# Edits to a nanobody directed at ribosomal protein bS20

The target was small ribosomal subunit protein bS20.

Target sequence: MANTKSALKRVQISERNRLRNKAYKSAVRTLIKKCLVAVSAYGANPSPEGLESAQQALSEAYSKIDKAVKRNVLHRNNGARKKAGLAKALQKVSQAS

Starting nanobody sequence: QVQLQESGGGLVQPGGSLRLSCAASGFTISDSTMSWVRQAPGEGREWVSGIIVRFGITDYADSVKGRFTIARDNVKNTLYLLMDSLKSDDTAVYYCAKEDFTFPDDDLDEFDSWGQGTQVTVSS

Backbone model:
Amino acid sequence: MANTKSALKRVQISERNRLRNKAYKSAVRTLIKKCLVAVSAYGANPSPEGLESAQQALSEAYSKIDKAVKRNVLHRNNGARKKAGLAKALQKVSQAS
Amino acid sequence: QVQLQESGGGLVQPGGSLRLSCAASGFTISDSTMSWVRQAPGEGREWVSGIIVRFGITDYADSVKGRFTIARDNVKNTLYLLMDSLKSDDTAVYYCAKEDFTFPDDDLDEFDSWGQGTQVTVSS
């Protein structure tokens, strides 16, 4: 009987952790999309305001990725690849302008 | 509406090469992030590679890095997977999948469209 209560508690904790990790991953994906959209818009119509908006979105995505890594939602190497990929996207449209 | 059609699978010896294609219709691949995902017999689906199509920014699973290359042709609206140095444990059905505009990774729940798959068999 004690094992049954312990097993139920482990299931509840595991589900709570899964939902928390999913929420962090979803927030990271949202900020990455915001960043990529801003970068694409800047590339299509370059302006100082557009560059500033893209850089702000990049900073927000970096911050959330770093938090997800700190909380072990993303592995450190995964976080580094995501950040490098976002910076590369901005670099590519800045070279074309 | 959205349709993904894979082709190019087949039987190949270890060390061999194949090129898979994924013809897309109902959307422009440049507006998406796209991936290859594989499923070996009796196993779950494993993300292989992905690309932010507009920017050509790619990522790969560690198990295929250095051997596989993801590519696209925006004019033909087609995604490719170039597979080199094939091993028997690369034997799987290979699926093309599409998701929203994002950085690709192994979160399969985020894919909103899947192809029917093409069989790749690597045997000695």
């Amino acid at each position: 009987m004690a094992n049954t209560k312990s097993a139920l508690k482990r299931v509840q904790i595991s589900e709570r952790n899964r939902l928390r990790n999913k929420a962090y991953k979803s927030a990271v994906r949202t900020l990455i999309k915001k960043c990529l959209v801003a970068v694409s818009a800047y590339g299509a119509n370059p302006s100082p305001e557009g560059l500033e908006s893209a850089q702000q979105a990049l900073s927000e995505a970096y911050s959330k990725i770093d938090k997800a890594v700190k909380r072990n939602v993303l592995h450190r190497n995964n976080g580094a690849r995501k950040k490098a990929g976002l910076a590369k996207a901005l670099q590519k449209v800045s070279q074309a302008s | 509406q959205v349709q993904l059609q894979e082709s190019g699978g087949g039987l190949v010896q270890p060390g061999g090469s194949l090129r898979l294609s994924c013809a897309a219709s109902g959307f422009t691949i440049s507006d998406s992030t796209m991936s290859w995902v594989r499923q070996a017999p009796g196993e779950g689906r494993e993300w292989v590679s992905g690309i932010i199509v507009r920017f050509g920014i790619t990522d790969y699973a560690d198990s295929v890095k250095g051997r596989f290359t993801i590519a696209r042709d925006n004019v033909k609206n087609t995604l490719y997977l170039l597979m080199d140095s094939l091993k028997s444990d690369d034997t799987a059905v290979y699926y093309c999948a599409k998701e929203d505009f994002t950085f690709p990774d192994d979160d399969l729940d985020e894919f909103d469209s899947w192809g029917q798959g093409t069989q790749v068999t690597v045997s000695s």

All structures, and all judgments of whether an edit strengthened, weakened or preserved binding, came from computation rather than measurement.

## Design 1: F55Y

When F55Y was applied to the binder, predicted binding went down. In CDR2, F55 lay against target L36, V39, S40, A89 and V93 and made a backbone hydrogen bond to target K92. Tyrosine kept that bond but lost L36, V39 and S40, suggesting that its hydroxyl was poorly accommodated on this largely nonpolar patch. The starting nanobody remained the template for further edits.

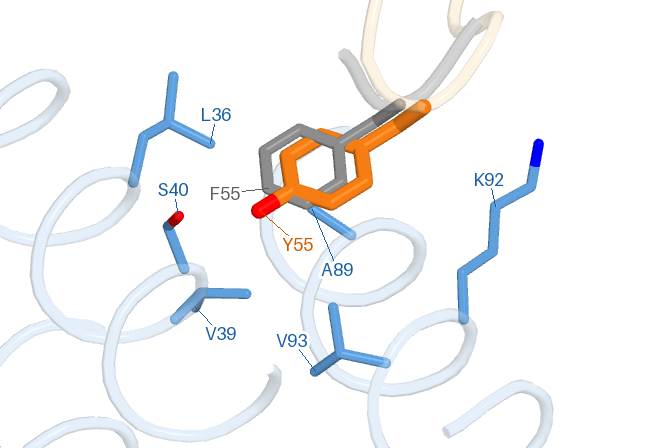
Binder edit F55Y, with the old side chain in gray, the new one in orange, and target L36, V39, S40, A89, K92 and V93 in blue. The close-ups each come from a single predicted structure, whose polar contacts are dashed; some don't hold up in repeat predictions, and the text doesn't count them.

## Design 2: I52A

Variant I52A was classed computationally as affinity-lowering. I52 in CDR2 rested on target L36, whereas the shorter alanine made no lasting contact. Binder F55 also lost target S40. Binder F103 picked up target L36 and L86, but this apparently did not make up for the missing hydrophobic bulk. The edit was dropped.

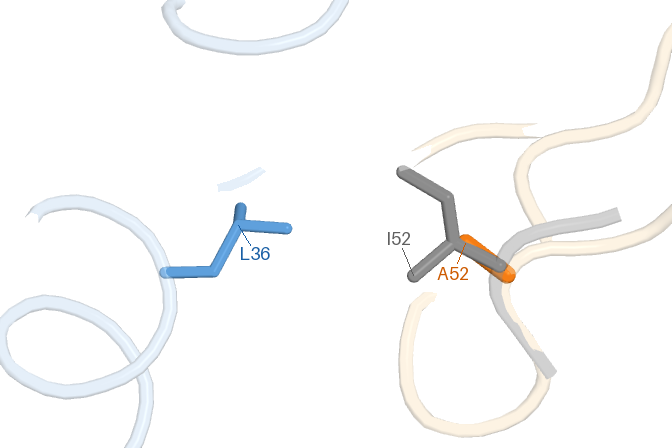
Binder edit I52A beside target L36.

## Design 3: F55D+F103G

Modelled engagement of the target by the F55D+F103G variant waned sharply. In the template, F55 covered the nonpolar patch around target L36, and F103 in CDR3 met target I32, R81, K82 and G85. The variant could not be placed reliably, so its contacts were unknown. Removing both rings probably sacrificed much buried surface, although the two effects could not be separated. The template was unchanged.

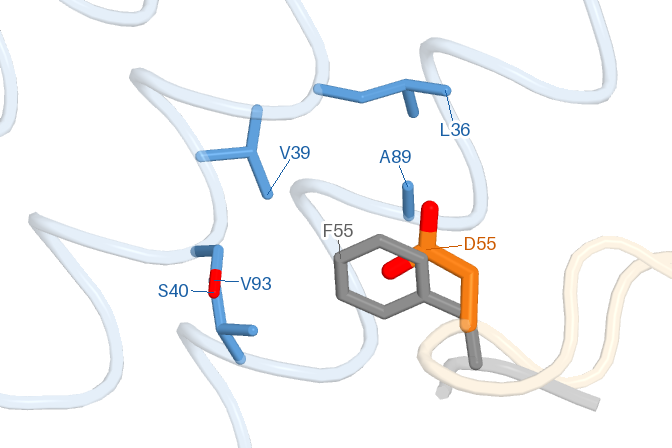
Binder edit F55D, with the variant laid onto the template's pose, near target L36, V39, S40, A89 and V93.

## Design 4: R54W+D107N

The R54W+D107N variant was expected to bind more weakly than the template. R54 in CDR2 only grazed target S40, while tryptophan settled against both S40 and V93. In CDR3, asparagine lost the marginal contact of D107 with target K25. The added packing did not explain the decline, though removing a negative charge near a basic target may have contributed. Neither edit was kept.

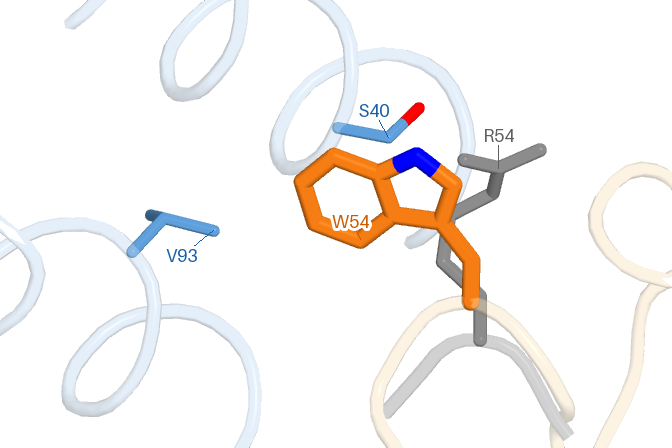
Binder edit R54W beside target S40 and V93.

## Design 5: G56Q+D107W

As for G56Q+D107W, the binder ended up with poorer predicted binding. Glutamine at CDR2 position 56 brushed target K92, as glycine had. W107 went beyond the aspartate's light touch on target K25 to lie against K25, R29 and L74, and binder D105 gained a hydrogen bond to target N78. These gains left the outcome unexplained, and the template stood.

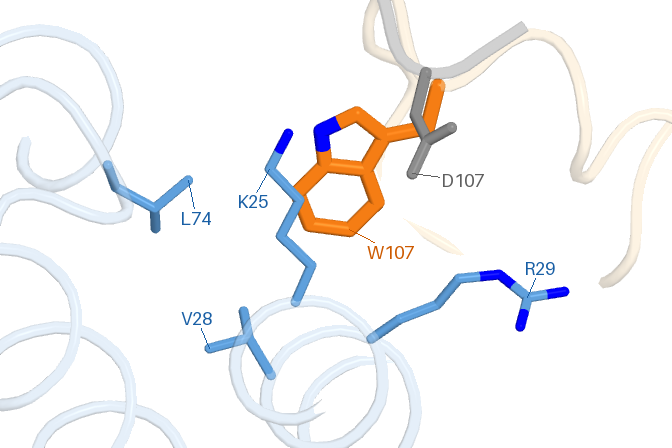
Binder edit D107W among target K25, V28, R29 and L74.

## Design 6: F55I+D59G

Where F55I+D59G was made, computed affinity fell steeply. The edits removed the aromatic ring at binder position 55 and the CDR2 carboxylate that formed a salt bridge with target R81. No dependable binding geometry emerged. Branched isoleucine may have been a poor substitute for a flat ring, but the lost charge or glycine's flexibility could also have been responsible. Both edits were discarded.

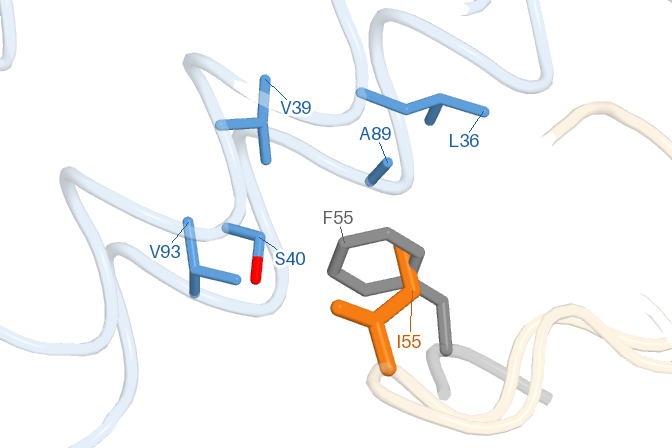
Binder edit F55I with target L36, V39, S40, A89 and V93.

## Design 7: I57D+D105E

With I57D+D105E applied, predicted binding went far down. I57 in CDR2 had contacted target K88 and A89, and D105 in CDR3 had formed salt bridges with target R29 and K82. The variant's placement was too uncertain to assign contacts. A charge at a nonpolar contact and a lengthened acidic side chain were both plausible liabilities. The template was retained.

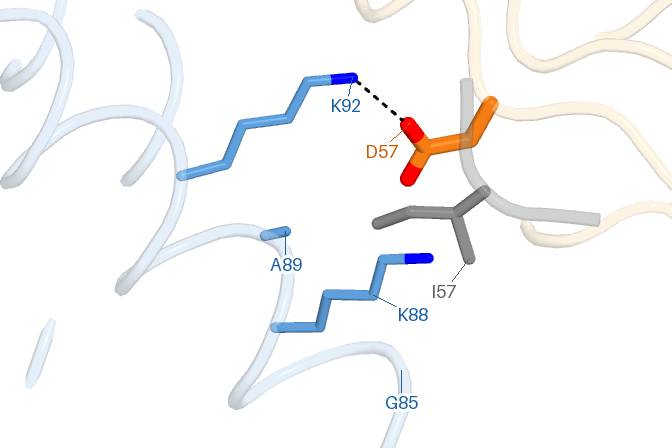
Binder edit I57D near target G85, K88, A89 and K92.

## Design 8: S32Y+E99D

Variant S32Y+E99D was predicted to be affinity-enhancing. Neither serine nor tyrosine at CDR1 position 32 touched the target consistently, and D99 in CDR3 kept the salt bridge that E99 had made with target R29. The contacts therefore offered no explanation, although an indirect effect on loop shape was possible. This design became the template.

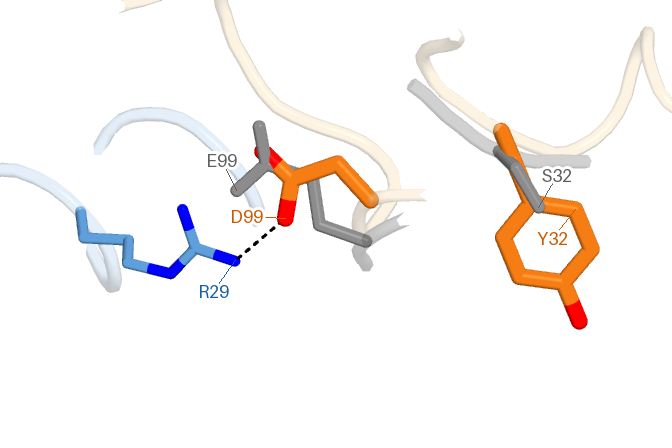
Binder edits S32Y+E99D with target R29.

## Design 9: R54F+D105S

Computed engagement by the R54F+D105S variant weakened greatly. F54 skimmed target S40 much as arginine had, while S105 exchanged a salt bridge with target K82 for a hydrogen bond to N78. Binder D107 and E110 gained salt bridges to target K25 and K82, respectively, but binder I52, F101 and E110 lost their packing against target L36, V37 and R29. The acid at position 105 may have helped to seat CDR3, though its role was not isolated. Neither edit was carried forward.

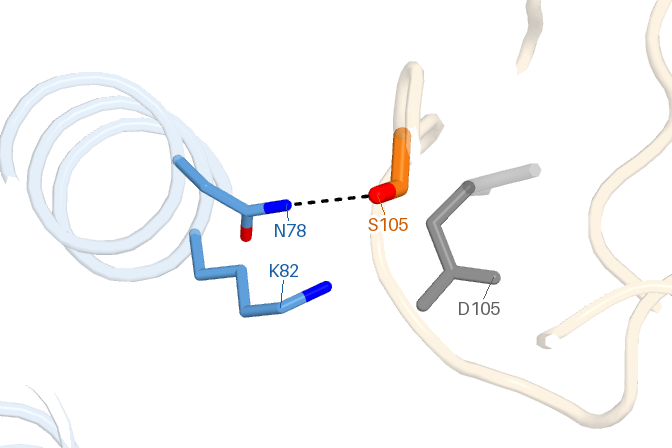
Binder edit D105S beside target N78 and K82.

## Design 10: F101M+E110G

The F101M+E110G variant was expected to bind on par with the template. In CDR3, F101 had reached target L36, V37 and S40, of which methionine kept only L36. Glycine gave up the packing and salt bridge of E110 with target R29. Either these contacts were dispensable, perhaps because binder D99 also paired with R29, or the edits offset each other. The template was not replaced.

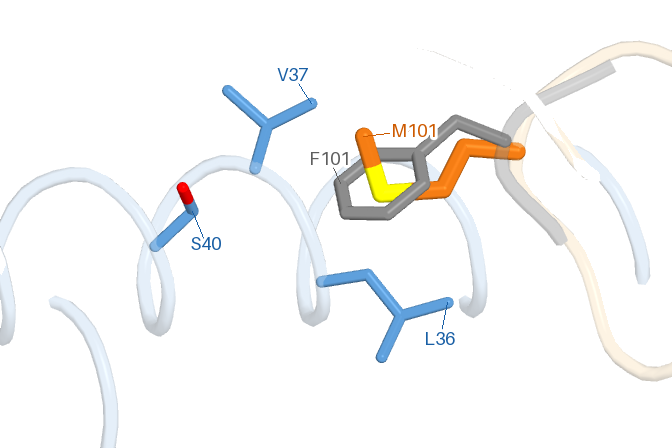
Binder edit F101M with target L36, V37 and S40.

## Design 11: D99E+F101L

As for D99E+F101L, the binder ended up binding better in the prediction. Position 99 returned to glutamate and still paired with target R29. Leucine kept target L36, released V37 and S40, and reached K33, while binder T102 came to rest on target R29. A smaller nonpolar side chain may have let CDR3 settle differently, but the restored glutamate could also have contributed. This design became the template.

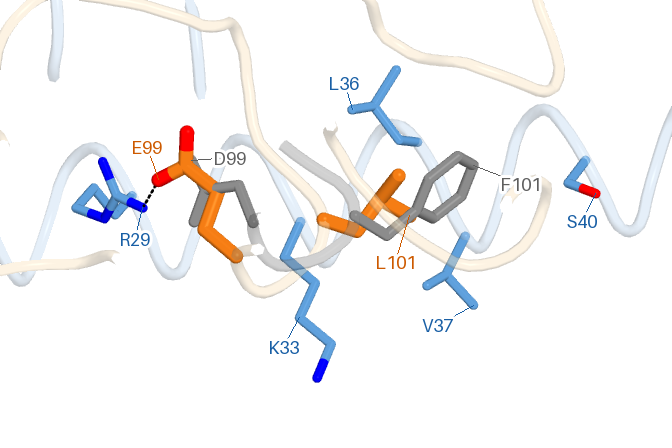
Binder edits D99E+F101L among target R29, K33, L36, V37 and S40.

## Design 12: R54Y

Where R54Y was made, modelled affinity was preserved. Tyrosine, like arginine, made only glancing contact with target S40. Exchanging a positive charge for an aromatic ring to so little effect suggested that this position was peripheral to the interface. The template kept R54.

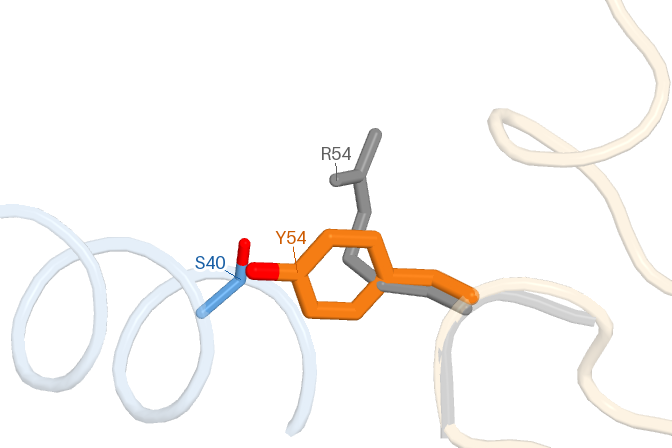
Binder edit R54Y beside target S40.

## Design 13: F103Y

When F103Y was applied to the binder, predicted binding went up. Tyrosine lay against target R81, K82 and G85, just as phenylalanine had. The gain belonged to this edit alone, but no new contact accounted for it. A hydroxyl may have suited a site flanked by charged side chains, with the ring still covering the surface left open by target G85. Y103 was carried into the template.

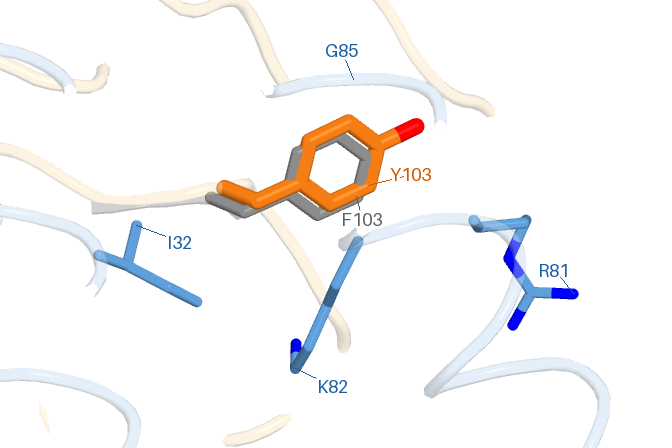
Binder edit F103Y with target I32, R81, K82 and G85.

## Design 14: F55V+Y103Q

Variant F55V+Y103Q was classed computationally as strongly affinity-lowering. Valine retained the backbone hydrogen bond to target K92 but none of the packing of F55. Glutamine left target R81, bonded to the backbone of K82 and contacted G85 and L86. Binder R54 also settled onto target S40, and binder G56 gained a backbone hydrogen bond to target K92. These additions apparently could not replace the lost nonpolar contact, and both edits were dropped.

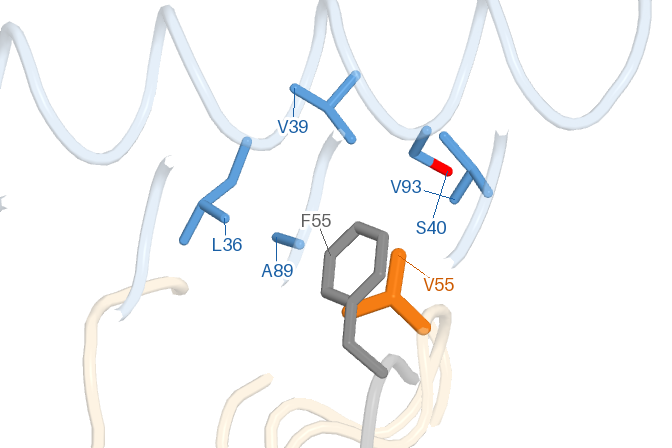
Binder edit F55V near target L36, V39, S40, A89 and V93.

## Design 15: G56N+Y103V

Predicted engagement by the G56N+Y103V variant persisted essentially unchanged. N56 made a backbone hydrogen bond to target K92, which glycine had only brushed. Valine kept target K82 and G85 and traded R81 for L86, and binder D105 gained a hydrogen bond to target N78. A ring at position 103 thus seemed replaceable, at least alongside these new bonds. The template stayed as it was.

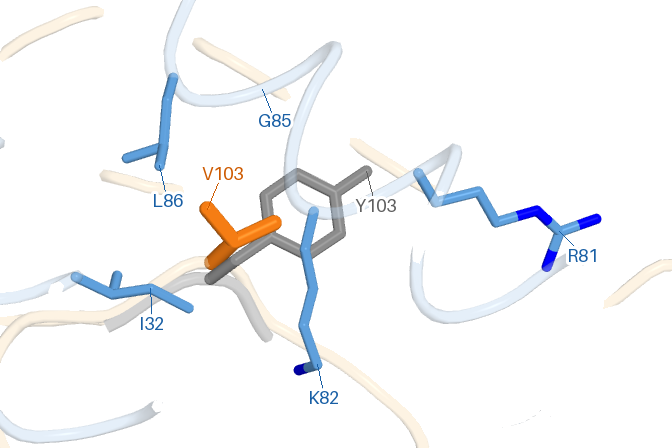
Binder edit Y103V among target I32, R81, K82, G85 and L86.

## Design 16: D100L+T102F

The D100L+T102F variant was expected to bind far more weakly than the template. In CDR3, D100 had lain against target K33 and formed a salt bridge with it, whereas leucine contacted R29 instead. F102 lost the threonine's hold on target R29 and scarcely reached R81. The binder shifted, separating its I52 and L101 from target L36 and its Y103 from target G85. The lost charge pair, the added bulk or both probably unseated the loop. Neither edit was kept.

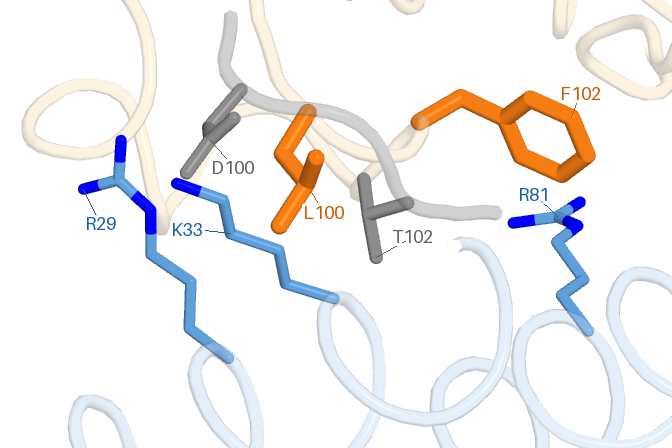
Binder edits D100L+T102F, with the template laid onto the new pose, near target R29, K33 and R81.

## Design 17: D107Q

As for D107Q, the binder was predicted to bind about as well as before. Aspartate had grazed target K25, and glutamine grazed both K25 and R29. The charge at this edge position therefore appeared to matter little in this template, which was retained.

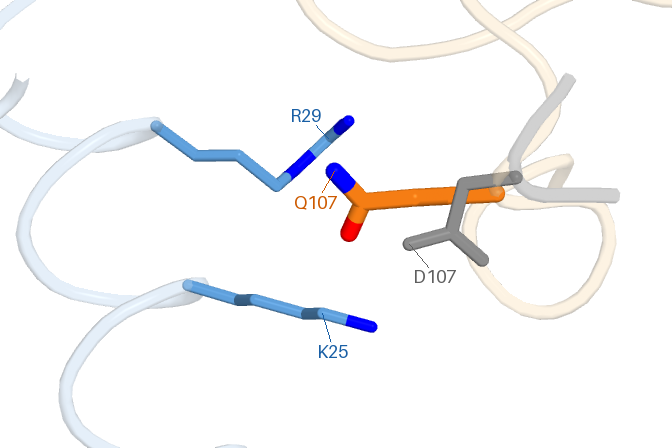
Binder edit D107Q beside target K25 and R29.

## Accumulated edits: S32Y+F101L+F103Y

The best design overall was design 13: QVQLQESGGGLVQPGGSLRLSCAASGFTISDYTMSWVRQAPGEGREWVSGIIVRFGITDYADSVKGRFTIARDNVKNTLYLLMDSLKSDDTAVYYCAKEDLTYPDDDLDEFDSWGQGTQVTVSS

It differed from the starting nanobody by S32Y+F101L+F103Y, position 99 having reverted to glutamate. Its predicted binding was far better than at the start, and its interface was modelled with confidence.

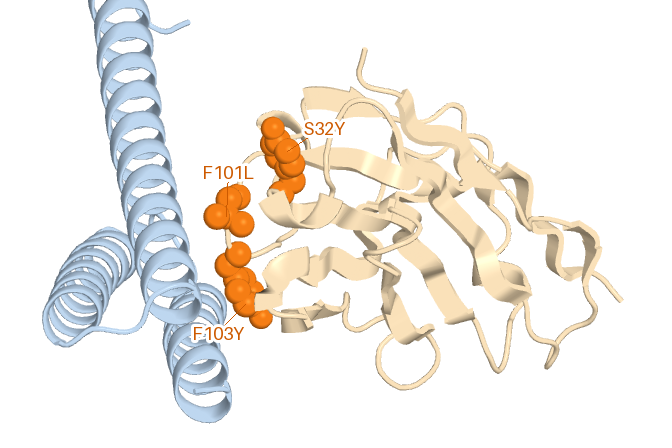
The whole final complex, with the target in pale blue, the binder in pale orange, and the side chains changed by S32Y+F101L+F103Y as orange spheres.

The predictions favored a binder that covered the nonpolar surface of the target's helices and met the nearby basic residues with acids. In CDR2, this meant phenylalanine at position 55, spanning target L36, V39, S40, A89 and V93, supported by I52 on target L36 and I57 near target K88 and A89. In CDR3, it meant a nonpolar residue such as leucine at 101 against target L36, and tyrosine in preference to phenylalanine at 103 over target R81, K82 and G85. Binder D59, D100 and D105 paired with target R81, K33 and K82, respectively, and binder E99 and E110 with target R29. Either acid served at 99, E110 appeared less critical, and the contribution of binder Y32 was never isolated.

The predictions disfavored shortening binder I52 to alanine and every design that replaced F55, even with tyrosine. Designs altering binder I57, D59, D100, T102 or D105 also fared much worse, although each carried a second edit. Tryptophan at the binder's peripheral positions 54 or 107 added contacts only in designs with weaker predicted binding, so preserving the nonpolar core and its flanking salt bridges appeared more useful than enlarging the rim.